The target was a DinB-like domain-containing protein from Enemella evansiae: MYACSECGFGHRLDEAADVPARLRADTAALADLVRAAGVAVTTRPAAETWSPLEYACHVRDVLLTKREQVIEALLAGDEDDPPEARTMHRDERVLLEGYAESDPVTVDRQLRDAAELLASVLERVPPTAWDARLRYGWPTEAVRDLRWLAVHTWHEVRHHMRDVAAQLER

The starting binder was a nanobody, numbered here sequentially rather than by an antibody scheme: QVQLVESGGGLVQPRGSLRLSCAASGFTISDYLVSWYRQAPGKEREMVSTIGAKGKVKNYSDSVKGRFTISRDNAKNTVYLHMNSLKPEDTAVYYCNAFTDPDDPWGQGTQVTVSS

In silico complex, binder last:
């Protein structure tokens, strides 16, 4: 079982069925933490560290990207060579999509909607389809199933809740 | 051995109060953001409240805002949930989690029952 070396989050794949409710609840909590940043919402604490707003944009895009990866894994069927997960282009998106210049009210809505869009897909996965697979590059490249994708996506929400909370507590 | 142990639940009248405790052993809780969740029979586990590692940042779901208060005492390695103005719909098993141990991320929880 994998545990994140930075935040300690354990990837309990037997909890994958609970992830839709957890994504909705914890993404709403993340959105609330970002809003609580107030005047600091656009402020990077250091050049190499995202602002609360940039973290919110990042998590929104993780949720959207993972939704598409889940759909692609489901559509691939039972192939010997499962599809490769499309990269989200984490660092390039920051400038390309203008994270720092985004409207916090708009991002708050987008973040909550992104969680709902992924949660809805996951809730429709039949029990027998959770074995659907793709090649995923994190933490190392491996063939992963939908249980791993679901739990790892929830990990991203929890991980960045921690990042935002730590900035607010400076 | 890493554990979070919930306690403090019980049977209480409407508008009553309880204080739940989430005691950590085998690790230092001060490094972690901690959340309280609850699960009523036949329902999904839902987040109730979250507290940042230093206790300065707190979040509450809309259903408990104004009635519940989360706090922590890092010297005692413990997080608390103070529940006031309790309602029958608060009846649930309450769990805390910092998501630090992949083999045991949920404790046994503590039952809160608000009489109807």
């Amino acid at each position: 079982m994998y545990a994140c070396s930075e935040c300690g989050f354990g990837h309990r794949l037997d909890e994958a069925a609970d992830v839709p409710a957890r994504l909705r609840a914890d993404t709403a909590a993340l959105a609330d933490l970002v809003r609580a940043a107030g005047v600091a919402v656009t402020t990077r604490p250091a050049a190499e560290t995202w602002s609360p707003l940039e973290y919110a944009c990042h998590v929104r895009d993780v949720l959207l990207t993972k939704r598409e990866q889940v759909i692609e894994a489901l559509l691939a069927g039972d192939e010997d060579d499962p599809p490769e997960a499309r990269t989200m282009h984490r660092d390039e998106r920051v400038l390309l999509e203008g994270y720092a210049e985004s409207d916090p009210v708009t991002v708050d809505r987008q973040l909550r909607d992104a969680a709902e869009l992924l949660a809805s897909v996951l809730e429709r996965v039949p029990p027998t389809a959770w074995d659907a697979r793709l090649r995923y590059g994190w933490p190392t490249e491996a063939v992963r199933d939908l249980r791993w994708l679901a739990v790892h996506t929830w990990h991203e929400v929890r991980h960045h809740m921690r990042d935002v909370a730590a900035q607010l507590e400076r | 051995q890493v554990q979070l142990v919930e306690s403090g639940g019980g049977l209480v009248q409407p508008r009553g109060s309880l204080r739940l405790s989430c005691a950590a052993s085998g690790f230092t809780i001060s490094d972690y953001l901690v959340s309280w969740y609850r699960q009523a029979p036949g329902k999904e586990r839902e987040m109730v409240s979250t507290i940042g590692a230093k206790g300065k940042v707190k979040n509450y779901s809309d259903s408990v805002k104004g009635r519940f208060t989360i706090s922590r005492d890092n010297a005692k390695n413990t997080v608390y949930l103070h529940m006031n103005s309790l309602k029958p719909e608060d009846t649930a098993v309450y769990y805390c989690n910092a998501f630090t141990d992949p083999d045991d991320p949920w404790g046994q929880g503590t039952q809160v029952t608000v009489s109807s």

The site was mostly helical, with a loop near the target's N-terminus at one side. The binder's CDR2 gathered around target Glu169, its framework Tyr37 hydrogen-bonded to target Asp26 and Arg158, and its CDR3 reached the loop. All structures and effects described here came from comparing computer predictions, not from measurement.

The first round changed lysine 54 to glycine in CDR2. The lysine had packed against target Glu169 and hydrogen-bonded to it through the backbone. The mutation left the predicted hold on the target far looser than the baseline's. No reliable pose emerged, but glycine may have made this turn too flexible, besides removing a positive charge beside the glutamate.

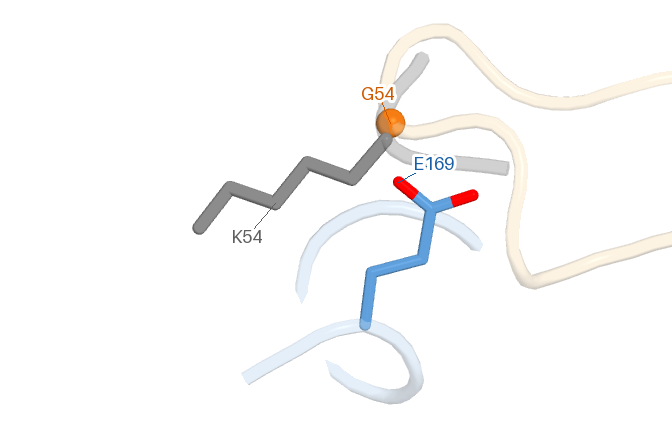
Lysine 54 to glycine beside target Glu169, with the old side chain gray, the new one orange and the target blue. Throughout, dashed lines are the polar contacts of just the one model drawn; the text counts only contacts that most of the models share.

Round two combined phenylalanine 99 to tyrosine with proline 105 to leucine, both in CDR3. Phe99 had rested on target Phe9, Trp154 and Arg158, while Pro105 grazed Arg12. Owing to the pair, the modelled complex weakened sharply and could not be placed with confidence. A poorly accommodated hydroxyl or a slackened loop could each have been responsible.

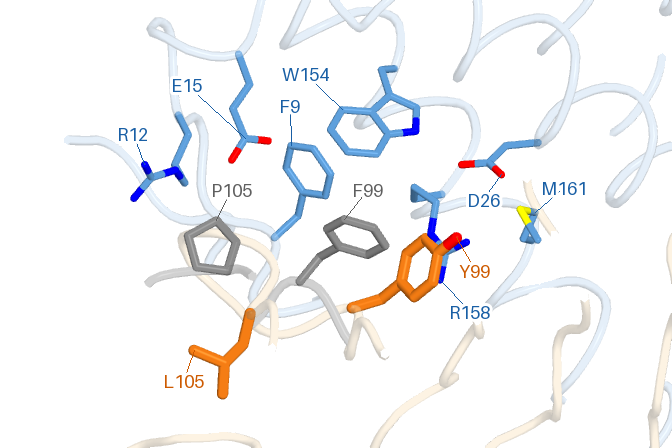
Phenylalanine 99 to tyrosine and proline 105 to leucine, laid onto the earlier pose, near target Phe9, Arg12, Trp154 and Arg158.

Round three took proline 102 to tyrosine in CDR3. The proline had packed on target Met1, Ala3 and Gly10, with a backbone hydrogen bond to Arg12. With tyrosine in place, the binder appeared in the prediction roughly to match the baseline, which was retained. The new ring only brushed target Gly8, suggesting that the proline's contacts were dispensable at this stage.

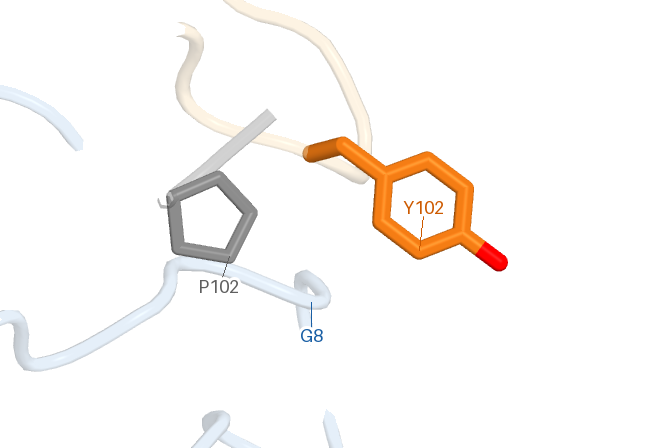
Proline 102 to tyrosine near target Gly8, with the old binder laid onto the new pose.

Round four paired valine 57 to glutamine with proline 102 to glutamate. Val57, in CDR2, had packed on target Leu168 and Glu169 and made a backbone hydrogen bond to the latter; Pro102 lay on the N-terminal loop. Per the model, binding moved steeply downward, leaving no trustworthy pose. Losing a compact hydrophobic side chain beside Leu168 was a plausible cause, though the added charge could also have mattered.

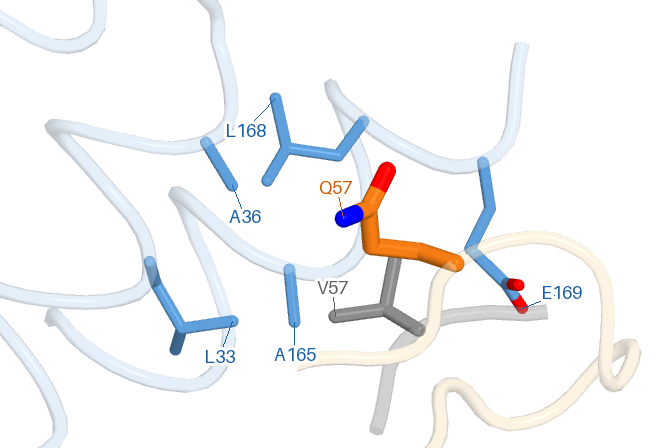
Valine 57 to glutamine among target Leu33, Ala36, Ala165, Leu168 and Glu169.

Round five changed leucine 33 to proline, replacing a CDR1 residue that packed on target Met161. The prediction was that binding would be severely compromised. The pose was uncertain, but proline probably sacrificed hydrophobic contact and strained the backbone.

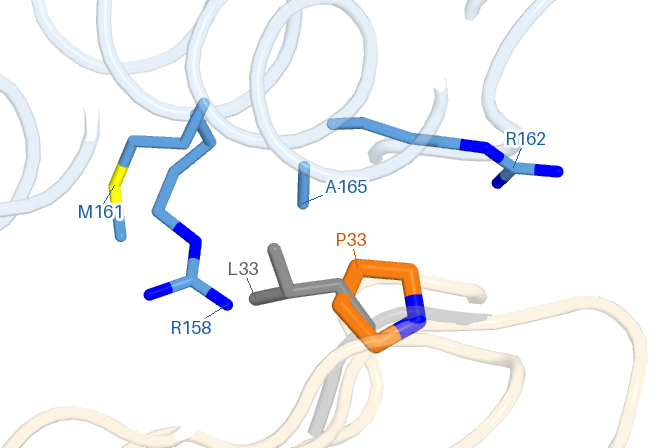
Leucine 33 to proline, laid onto the earlier pose, near target Arg158, Met161, Arg162 and Ala165.

Round six took alanine 53 to arginine in CDR2, where the alanine's backbone hydrogen-bonded to target Glu169. This left the computed grip much looser than the baseline's, with no dependable pose. Although arginine complements glutamate in charge, its bulk may have disrupted the close backbone approach.

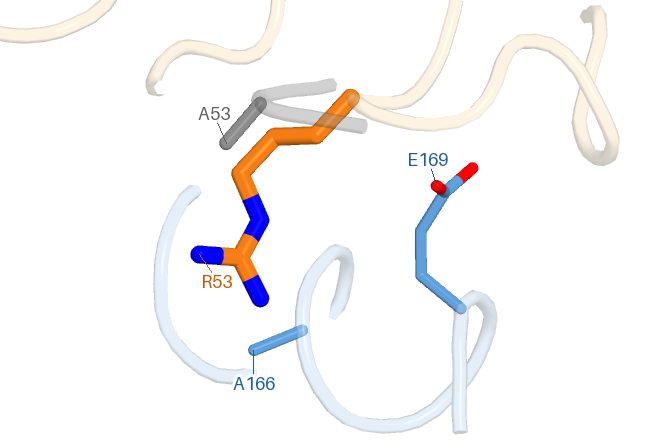
Alanine 53 to arginine beside target Ala166 and Glu169.

Round seven changed threonine 100 to asparagine, at a CDR3 position that just reached target Gly8. The modelled complex strengthened, and this became the baseline. Asn100 lightly touched target Cys7 and Gly8, and binder Leu33 gained packing on target Arg162. Such faint local contacts did not explain the gain, which may have reflected a resettling of the loop.

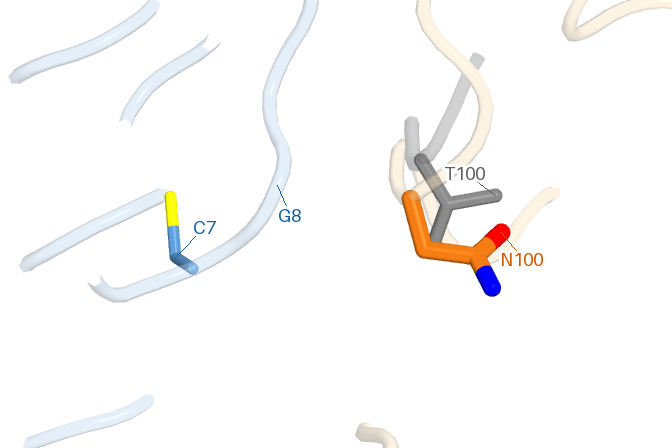
Threonine 100 to asparagine near target Cys7 and Gly8.

Round eight tried phenylalanine 99 to leucine. The ring still packed on target Phe9, Trp154 and Arg158, and its backbone now hydrogen-bonded to that of Phe9. With leucine in place, the binder was predicted to underperform the baseline badly. No convincing pose was found; a smaller, nonaromatic side chain presumably could not replace the ring's broad surface.

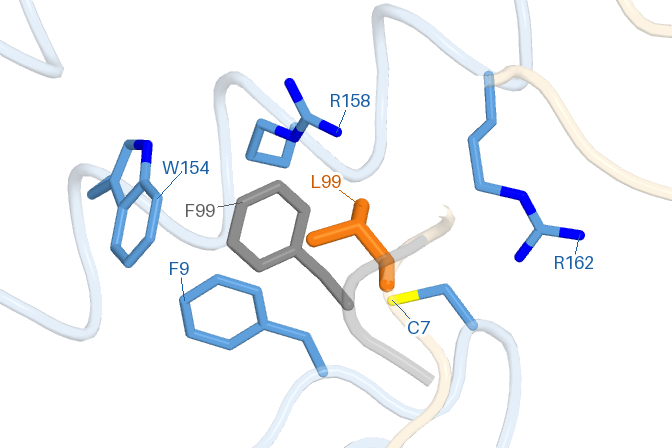
Phenylalanine 99 to leucine among target Cys7, Phe9, Trp154, Arg158 and Arg162.

Round nine combined threonine 50 to glycine in CDR2 with aspartate 104 to proline in CDR3. The old residues had only skimmed target Met161 and Arg12, respectively. Computed binding moved far downward, and the pose became unreliable. Both mutations altered backbone freedom, so either might have distorted the binder.

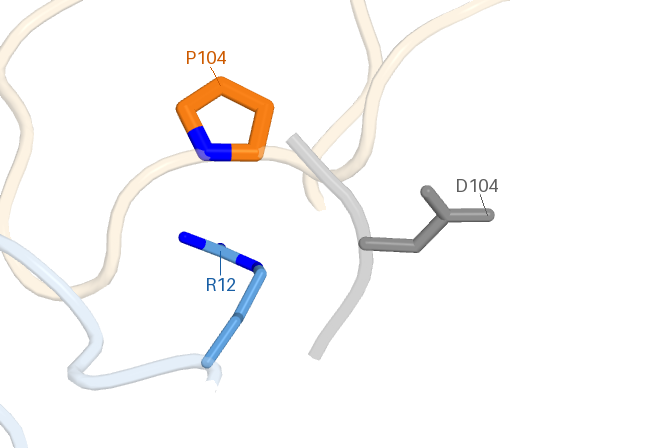
Aspartate 104 to proline near target Arg12, laid onto the earlier pose.

Round ten changed aspartate 101 to asparagine, in a CDR3 residue with only a glancing contact to target Gly8. Binding was predicted to improve, and the mutation joined Asn100 in the baseline. The local contact was unchanged, but elsewhere binder Tyr37 gained packing on target Ala25, Glu44 a salt bridge to target Arg24, and Asn97 a hydrogen bond to target Arg158. Binder Asp31, Tyr32 and Leu33 lost contacts with target Arg162. Removing a charge from the acidic CDR3 apparently let the whole binder reseat.

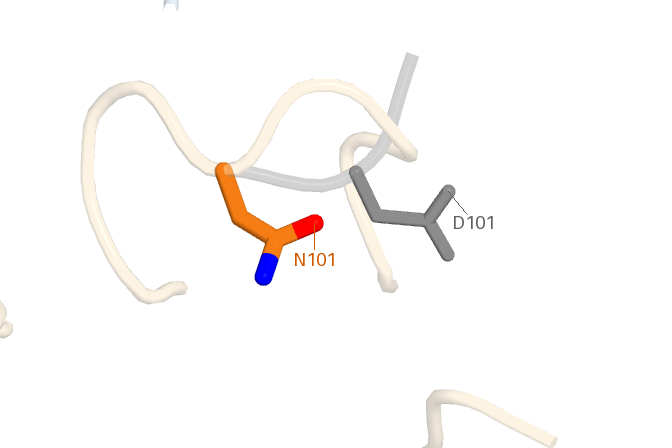
Aspartate 101 to asparagine, with the old binder laid onto the new pose and no target residue close enough to draw.

Round eleven took aspartate 103 to methionine, another CDR3 position, by now at the fringe of target Arg12. The predicted hold stayed about as it was, and the baseline stood. Methionine also merely grazed Arg12, so this side chain seemed to contribute little.

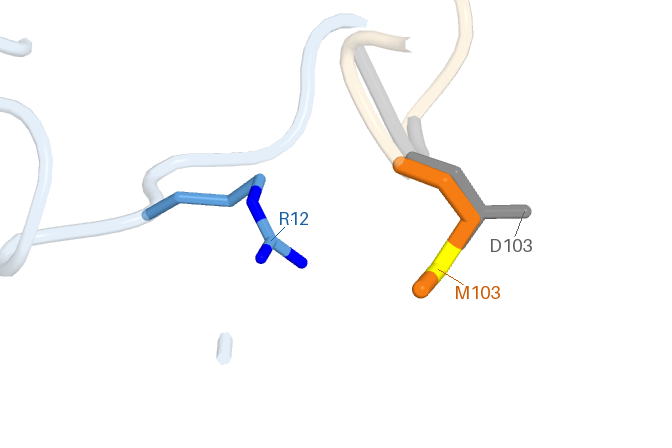
Aspartate 103 to methionine near target Arg12.

Round twelve changed asparagine 59 to methionine in CDR2, where the asparagine packed on the target's Asp32 and Leu33. The modelled complex weakened. Methionine kept those contacts and added target Ala29, but a polar amide probably suited the neighboring aspartate better.

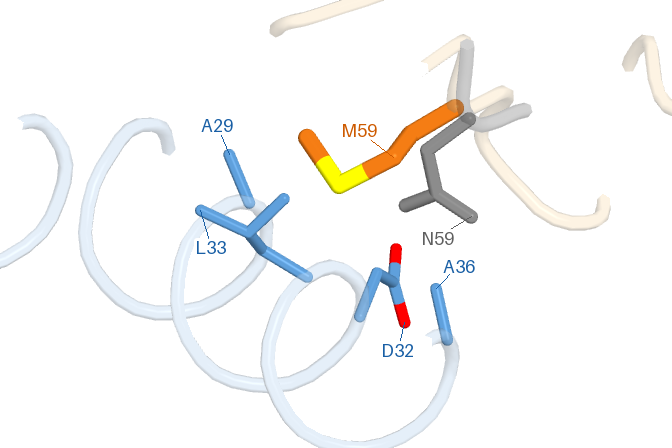
Asparagine 59 to methionine against target Ala29, Asp32, Leu33 and Ala36.

Round thirteen paired leucine 33 to tryptophan with proline 102 to glycine. The leucine now packed on target Ala165, and the proline brushed target Met1, Gly8, Gly10 and Arg12. This binder was predicted to fall far short of the baseline. Trp33 spread across the target's Leu33, Ala165, Leu168 and Glu169, while Gly102 skimmed Cys7 and Gly8. Despite some new contacts elsewhere, binder Tyr37 lost its hydrogen bond to target Arg158 and its packing on Ala25, and Asn100 its packing on Cys7. Either the bulky ring or the freer loop could have displaced the binder.

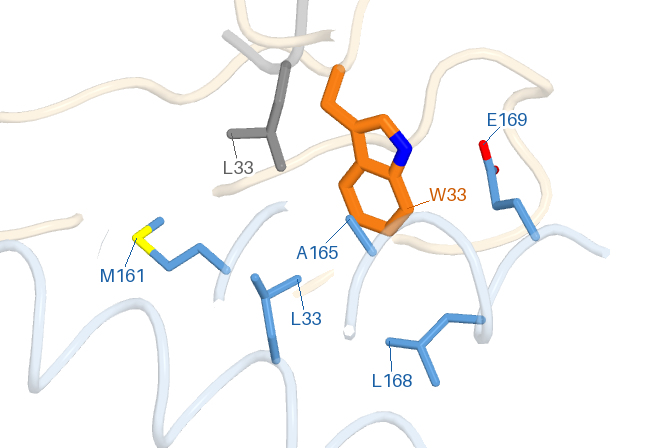
Leucine 33 to tryptophan among the target's Leu33, Met161, Ala165, Leu168 and Glu169.

Round fourteen returned to proline 102 to tyrosine, with the proline still resting lightly on the N-terminal loop. Per the model, binding dropped steeply. Tyr102 packed on target Phe9, while binder Asn100 lost its packing and backbone hydrogen bond there, along with its hydrogen bond to the backbone of target Arg158. A mutation tolerated earlier thus seemed to compete with contacts that CDR3 had since acquired.

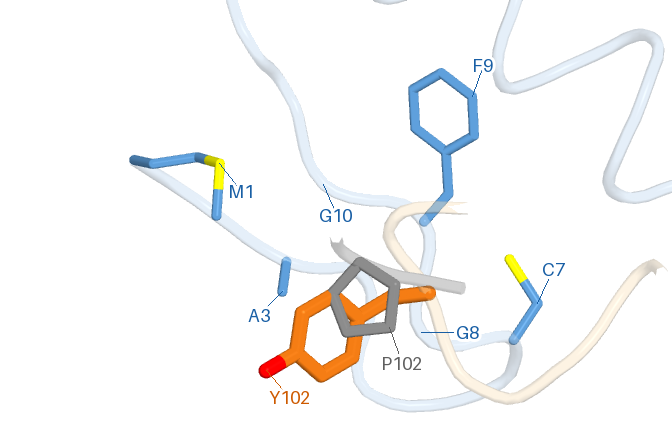
Proline 102 to tyrosine near target Met1, Ala3, Cys7, Gly8, Phe9 and Gly10.

Round fifteen combined phenylalanine 99 to tryptophan with aspartate 103 to glutamate. Phe99 by then packed on target Arg158 and Met161, and Asp103 grazed Arg12. Binding was expected to improve, and both mutations were kept. Trp99 retained the phenylalanine's contacts and extended to target Asp26 and Ala29, whereas Glu103 remained peripheral. The larger ring plausibly filled the space between helices, although neither mutation was tested alone.

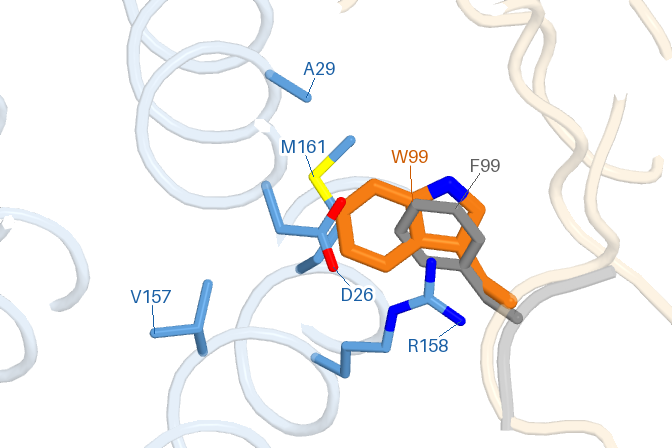
Phenylalanine 99 to tryptophan among target Asp26, Ala29, Val157, Arg158 and Met161.

The best design overall carried Trp99, Asn100, Asn101 and Glu103, and had a confidently modelled interface that ranked far above the starting one: QVQLVESGGGLVQPRGSLRLSCAASGFTISDYLVSWYRQAPGKEREMVSTIGAKGKVKNYSDSVKGRFTISRDNAKNTVYLHMNSLKPEDTAVYYCNAWNNPEDPWGQGTQVTVSS

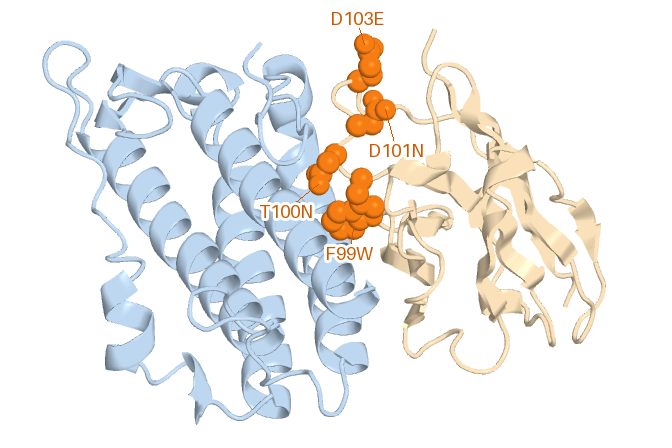
The final complex, with the target pale blue, the binder pale orange and the mutated side chains as orange spheres.

The predictions favored a binder with a large aromatic at position 99 against target Arg158 and Met161, asparagine at 100 beside Cys7, Phe9 and Arg158, and a neutral amide at 101. They also favored preserving the CDR2 backbone around target Glu169, with small Ala53, Lys54 and probably Val57, as well as leucine at 33 on Met161 and polar Asn59 beside Asp32. Binder Tyr37, Glu44 and Asp104 supplied hydrogen bonds or salt bridges to target Asp26, Arg24, Arg22 and Arg158, while position 103 appeared tolerant. The changes to avoid were leucine at 99, bulk at 53, methionine at 59, tyrosine at 102 once Asn100 had settled against Phe9, and new glycines or prolines in the binding loops.